# Tuning a minibinder against an IrrE-like domain

The target is an IrrE N-terminal-like domain-containing protein from Bacillota. Its site spans several strands, a long loop and the start of a helix, and faces a 67-residue minibinder.

Target sequence: MELPSVDSKISELVSNYETRDPFQLAKLLGISVIEEDLGEIYGYYNRANRIKMIHINSRLSEAEQRSTAAHELGHAVLHPSENTPMLSKVTIVSELKIEKEANYFATNLIIDKESYFDESEFQDVCVYGLLESHGLPEHFARYI

Starting binder: NEDDGPPLPEEYSEYNATQFARNLIRLHAMGDRKHLDITLGMFREHVKRYPQYQPKLDAIEEYLRAN

Every structure and binding outcome here is a computer prediction, and none is measured. Each mutant is compared with the baseline, the best design so far. Swapped residues always belong to the binder.

## The first helix and the loop before it

Y12, in the first helix, lies against target K97, I98 and E101 and hydrogen-bonds to E101. Is predicted binding gained or reduced with Y12Q?

Result: Gained, and this mutant becomes the baseline. Q12 touches target L96 and I98 and hydrogen-bonds to the I98 backbone. Among other shifts, binder L8 moves onto I98, and binder N23 bonds to the target's M86 backbone. The slim, neutral amide probably lets the helix settle better.

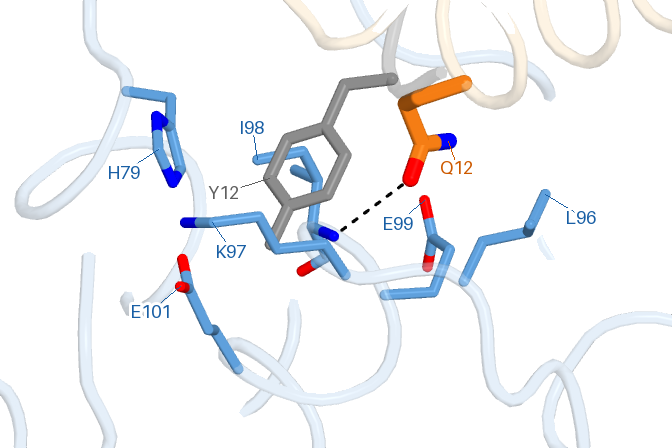
Y12Q near target L96, K97, I98 and E101, with the old side chain gray, the new one orange and the target's residues blue. Here and below, any dashes link polar atoms that lie close in one sampled model; some don't hold up in repeat predictions, and the text doesn't count them.

Loop residue L8 rests on target E82 and I98. If we introduce L8K, should we expect the binder to improve?

Result: No, expect a steep decline. No reliable binding pose emerges. A charged tip probably suits the nonpolar I98 poorly, even with E82 nearby.

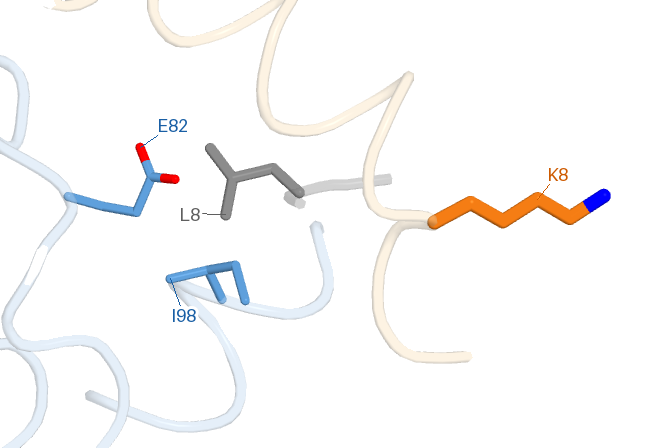
L8K beside target E82 and I98, overlaid on the baseline pose.

L27, in the first helix, contacts target M86. Would the binder be predicted to bind better or worse after L27P?

Result: Much worse, with no convincing placement. Proline cannot donate a backbone hydrogen bond, so it likely distorts the helix as well as removing leucine's hydrophobic contact.

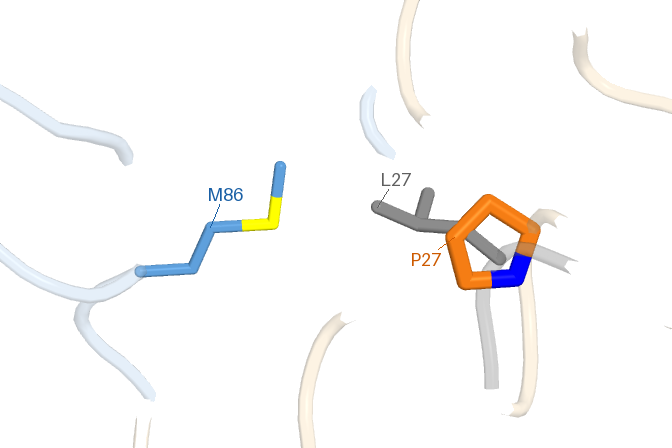
L27P beside target M86, overlaid on the baseline pose.

## Both helices and the N-terminal loop

R22 and M30 have no lasting target contact. In the second helix, K34 forms a salt bridge with target E36, and E45 grazes target N83. Is predicted binding gained or reduced with R22Y, M30Q, K34Y and E45D together?

Result: Gained, and all four join the baseline. Y22 and Q30 stay clear of the target, Y34 and D45 only brush it, and binder R26 now meets target I41. The salt bridge seems dispensable, but the contacts do not explain the gain or single out a swap.

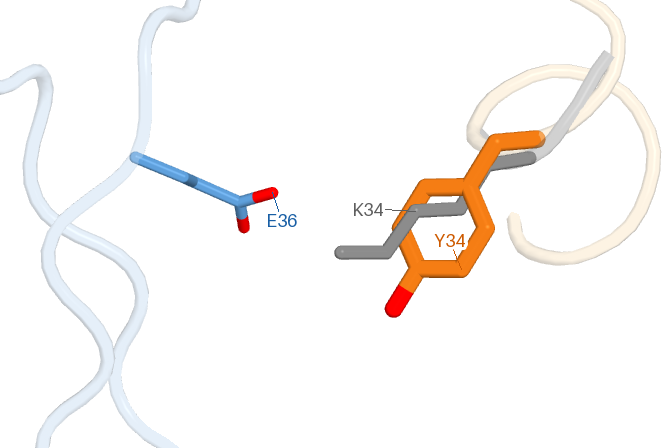
K34Y beside target E36.

Loop residue D4 makes a backbone hydrogen bond to target S81. Should we expect D4Q to improve the binder?

Result: No, expect no meaningful change, so D4 stays. Q4 makes the same bond, which presumably depends little on the side chain.

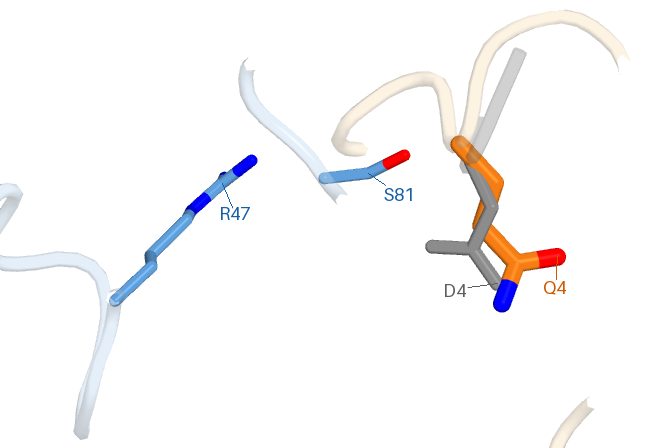
D4Q near target R47 and S81.

Besides D4's bond, Q12 holds target L96 and I98, Y15 touches L96, and second-helix M42 lies across target Y44, N46 and N83. Would predicted binding be better or worse after D4F, Q12I, Y15S and M42D?

Result: Far worse, and the pose becomes uncertain. Losing the amide at 12 or burying a charge at 42 could each hurt, but their effects cannot be separated.

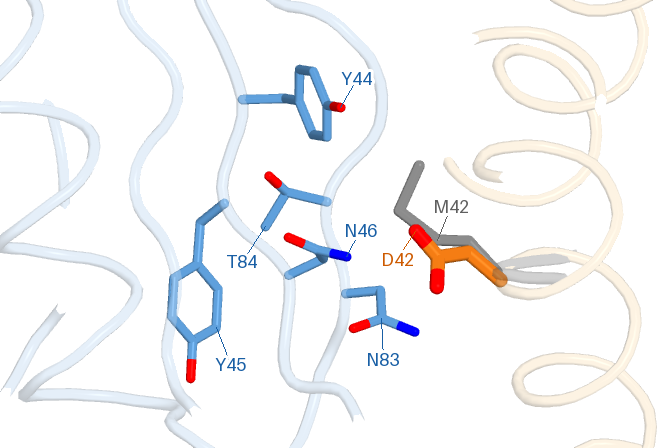
M42D near target Y44, N46 and N83, overlaid on the baseline pose.

G5, in the N-terminal loop, has no persistent partner. Is predicted binding gained or reduced with G5A?

Result: Gained, and A5 enters the baseline. It only skims target S81, but its neighbours rearrange: E2 and D3 form salt bridges with target R47, E2 meets target P80, and D4 loses its S81 bond. Alanine may restrict the flexible loop to a shape that presents these acids well.

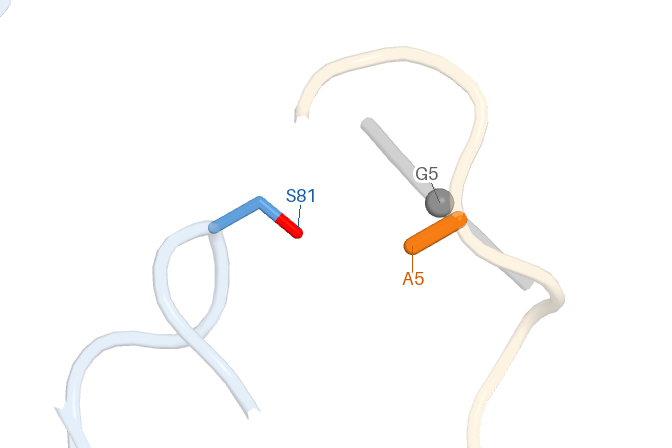
G5A beside target S81.

F20, in the first helix, covers target N83, T84 and P85. If we introduce F20S, should we expect improvement?

Result: No, expect a large decline, with no dependable pose. Serine is probably too small and polar to replace a ring spanning three loop residues.

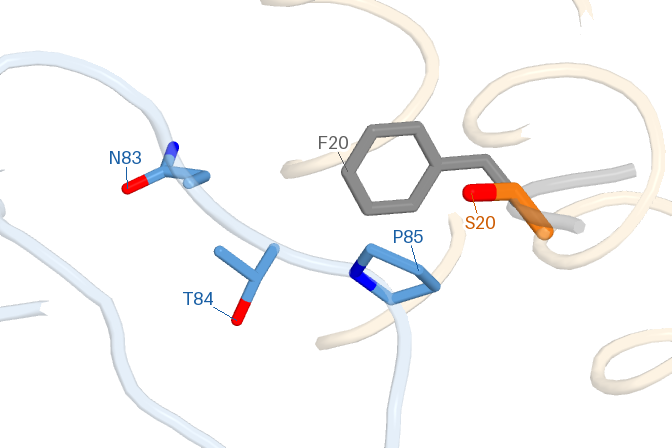
F20S beside target N83, T84 and P85.

## The basic patch and the target's long loop

E2 forms salt bridges with target R47 and K52 and leans on P80. Would the binder bind better or worse in the model after E2D?

Result: Worse, apparently. D2 keeps those partners and adds a backbone hydrogen bond to target S81, so the contacts alone do not explain it. Perhaps the shorter acid strains to reach them.

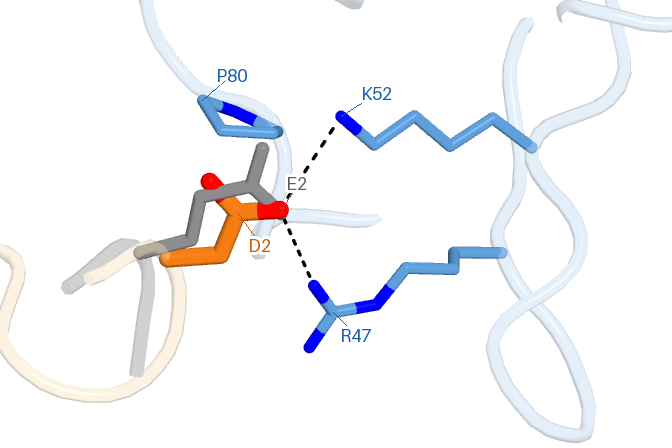
E2D near target R47, K52 and P80.

N16, in the first helix, sits against target P85. Is predicted binding gained or reduced with N16I?

Result: Sharply reduced, and the binder finds no secure placement. A branched, nonpolar side chain may fit this spot less well than asparagine's flat amide.

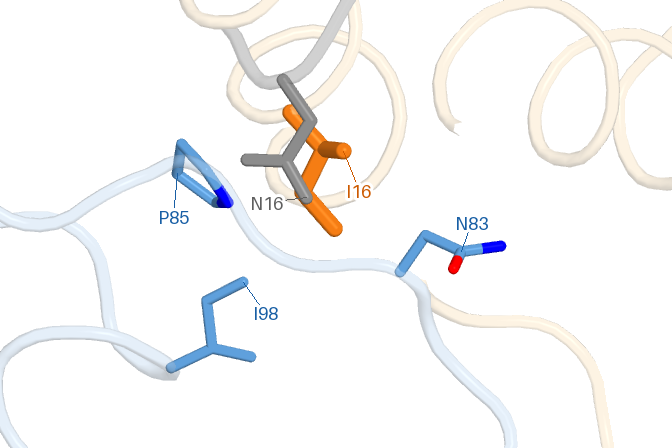
N16I near target N83, P85 and I98.

Consider E2 again, paired with target R47 and K52. Should we expect E2W to improve the binder?

Result: No, expect a severe decline, without a trustworthy pose. Tryptophan cannot form salt bridges, and its bulk probably suits this basic patch poorly.

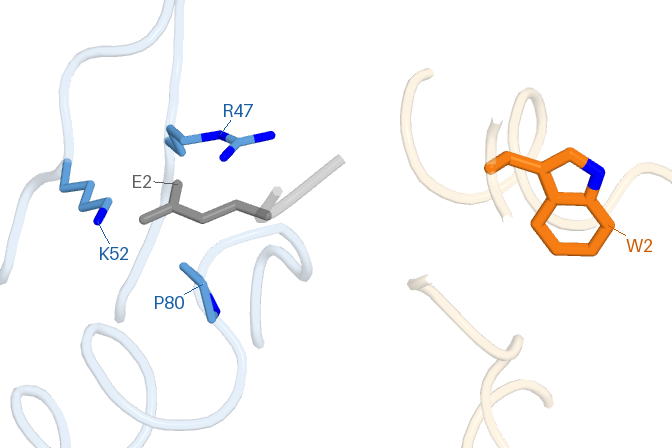
E2W near target R47, K52 and P80, overlaid on the baseline pose.

Y15 touches target L96, R26 and Y34 graze target I41 and E36 respectively, and M42 spans Y44, N46 and N83. Would predicted binding be better or worse after Y15L, R26D, Y34F and M42Q?

Result: Much worse, with the pose unresolved. Making position 42 polar may cost packing against Y44, although any of the four swaps could contribute.

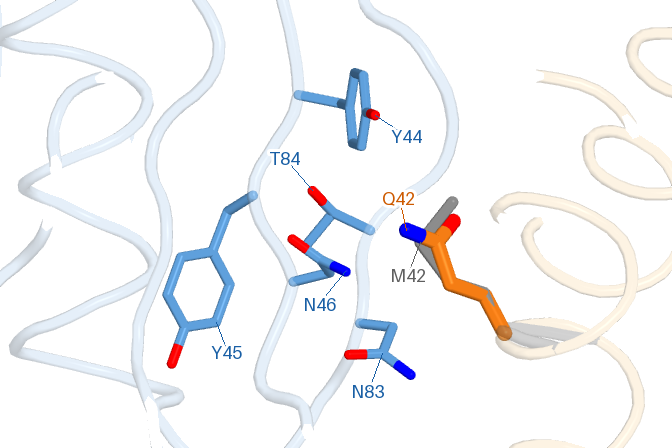
M42Q near target Y44, N46 and N83, overlaid on the baseline pose.

Return to N16 and its contact with target P85. Is predicted binding gained or reduced with N16A?

Result: Greatly reduced, with no clear pose. Since both a small and a branched nonpolar residue fare badly, asparagine's shape or polarity likely matters more than its one contact suggests.

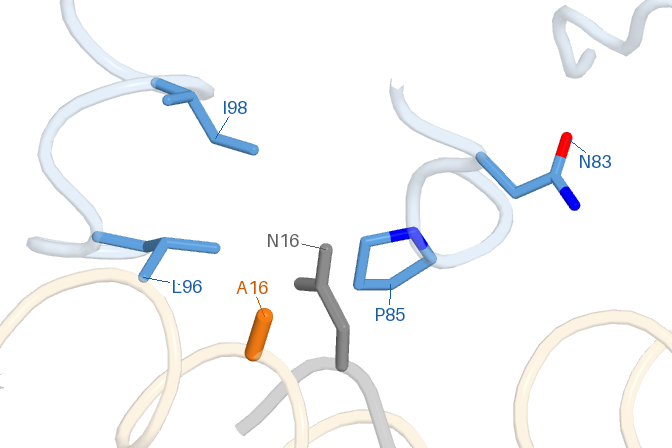
N16A near target N83, P85, L96 and I98.

## The target's helix and the binder's acidic tip

Q12 touches target L96 and I98 and now bonds to the backbone of both K97 and I98. N16 meets P85, R26 skims I41, and M42 spans Y44, N46 and N83. Should we expect improvement from Q12E, N16F, R26V and M42A?

Result: No, expect a large decline. E12 keeps glutamine's contacts, and F16 touches target T84, P85 and I98. However, V26 loses contact, A42 retains only N83, and binder P9 leaves target K97. Lost packing or the added charge could be responsible.

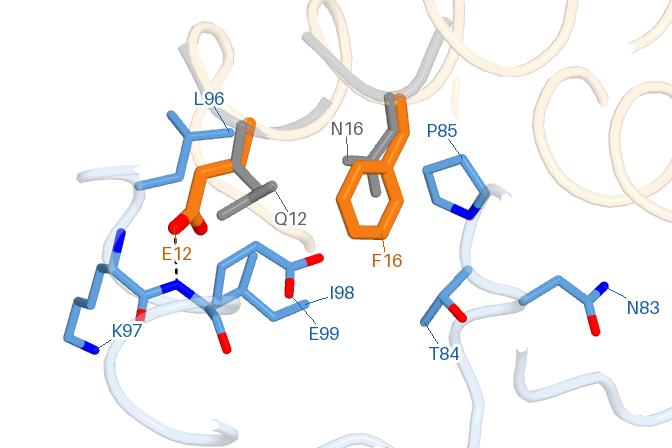
Q12E and N16F near target T84, P85, L96, K97 and I98.

Take Q12 by itself, with its two bonds to the target backbone. Would predicted binding be better or worse after Q12E alone?

Result: Far worse, so this swap could account for the previous decline. E12 still touches L96 and I98 but bonds only to K97, and binder P9 again loses K97. Glutamate lacks the amide's hydrogen-bond donor, and its charge is probably costly beside nonpolar residues.

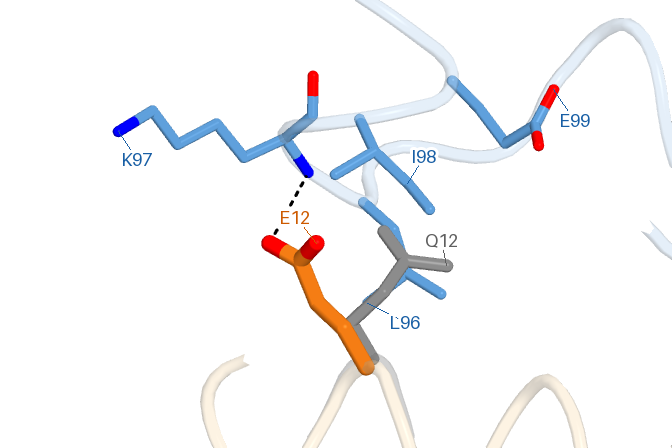
Q12E near target L96, K97, I98 and E99.

Loop residue D3 forms salt bridges with target R47 and R50. Is predicted binding gained or reduced with D3E?

Result: Reduced. E3 loses both bridges and only brushes R47. The extra carbon likely misplaces the carboxylate, so charge alone seems insufficient.

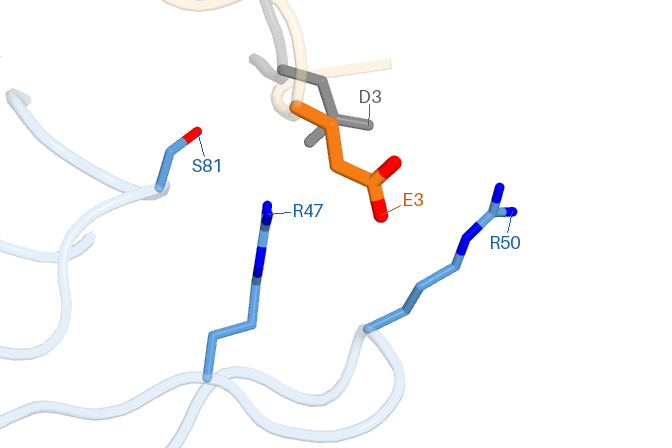
D3E near target R47, R50 and S81.

Q12 still links to the target's K97 and I98 backbone. If we restore tyrosine with Q12Y, should we expect improvement?

Result: No, expect a decline. Y12 touches target H79, K97, I98 and E101 and bonds to E101, while neighbouring contacts shift. It reaches more residues but gives up the backbone bonds, which appear more valuable.

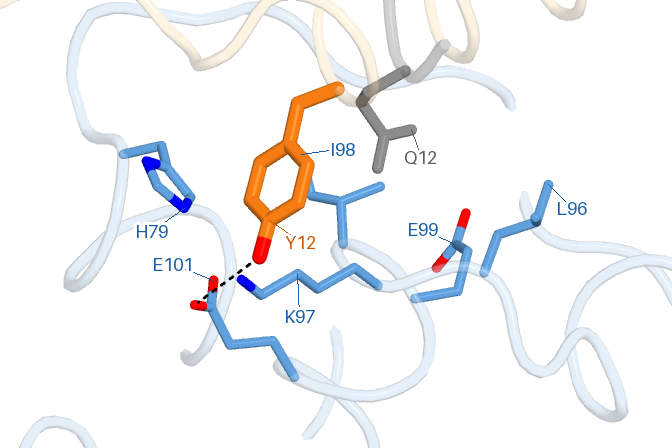
Q12Y near target H79, K97, I98 and E101.

D3 bridges target R47 and R50. Would the binder bind better or worse in the model after D3A?

Result: Much worse. A3 makes no lasting contact, and binder E2 also loses target K52 and P80. The aspartate seems to anchor its neighbour too.

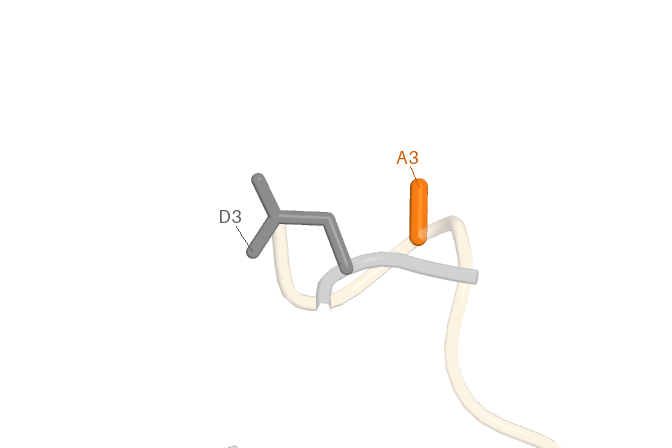
D3A, with the previous binder overlaid on the mutant's pose.

D3 pairs with target R47 and R50, L8 rests on E82 and I98, F20 covers N83 to P85, and Y34 grazes E36. Is predicted binding gained or reduced with D3S, L8I, F20Y and Y34A?

Result: Heavily reduced, leaving no credible pose. Losing the acid at 3 is a plausible cause, given D3A, but the other swaps are not tested alone.

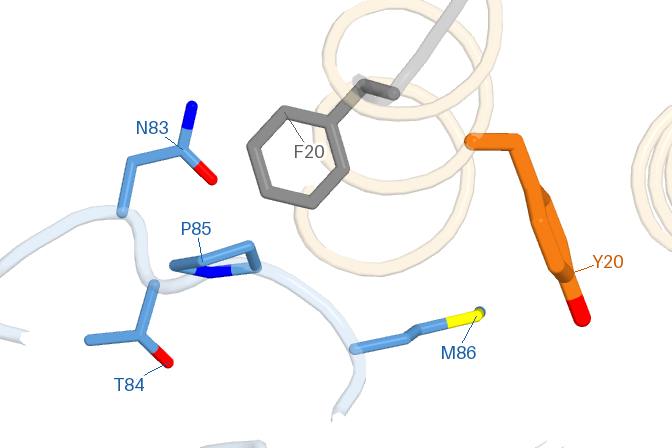
F20Y near target N83, T84, P85 and M86.

## The whole interface

The best design carries G5A, Y12Q, R22Y, M30Q, K34Y and E45D. It is predicted to bind far better than the starting binder, with a confidently modelled interface.

Final binder: NEDDAPPLPEEQSEYNATQFAYNLIRLHAQGDRYHLDITLGMFRDHVKRYPQYQPKLDAIEEYLRAN

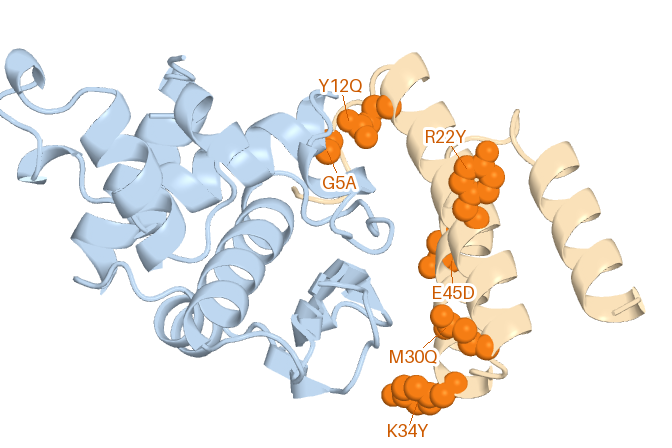
The final complex, with the target pale blue, the binder pale orange and the changed side chains as orange spheres.

The predictions favor two acids facing the target's basic patch: glutamate at binder position 2 for R47 and K52, and aspartate at 3 for R47 and R50. Alanine at 5 appears to support them. Beside target L96 to I98, they favor leucine at 8 and a neutral glutamine at 12 that bonds to the backbone. Along target N83 to M86, they favor asparagine at 16, phenylalanine at 20 and leucine at 27. Methionine at 42 is a sensible partner for target Y44, though it is only ever changed alongside other swaps.

Position 4 tolerates glutamine, at least while glycine follows it, and the salt bridge from 34 appears optional. The predictions argue against resizing or removing the two acids, placing lysine at 8 or glutamate or tyrosine at 12, making 16 nonpolar, shrinking 20 to serine, or putting proline into the first helix at 27.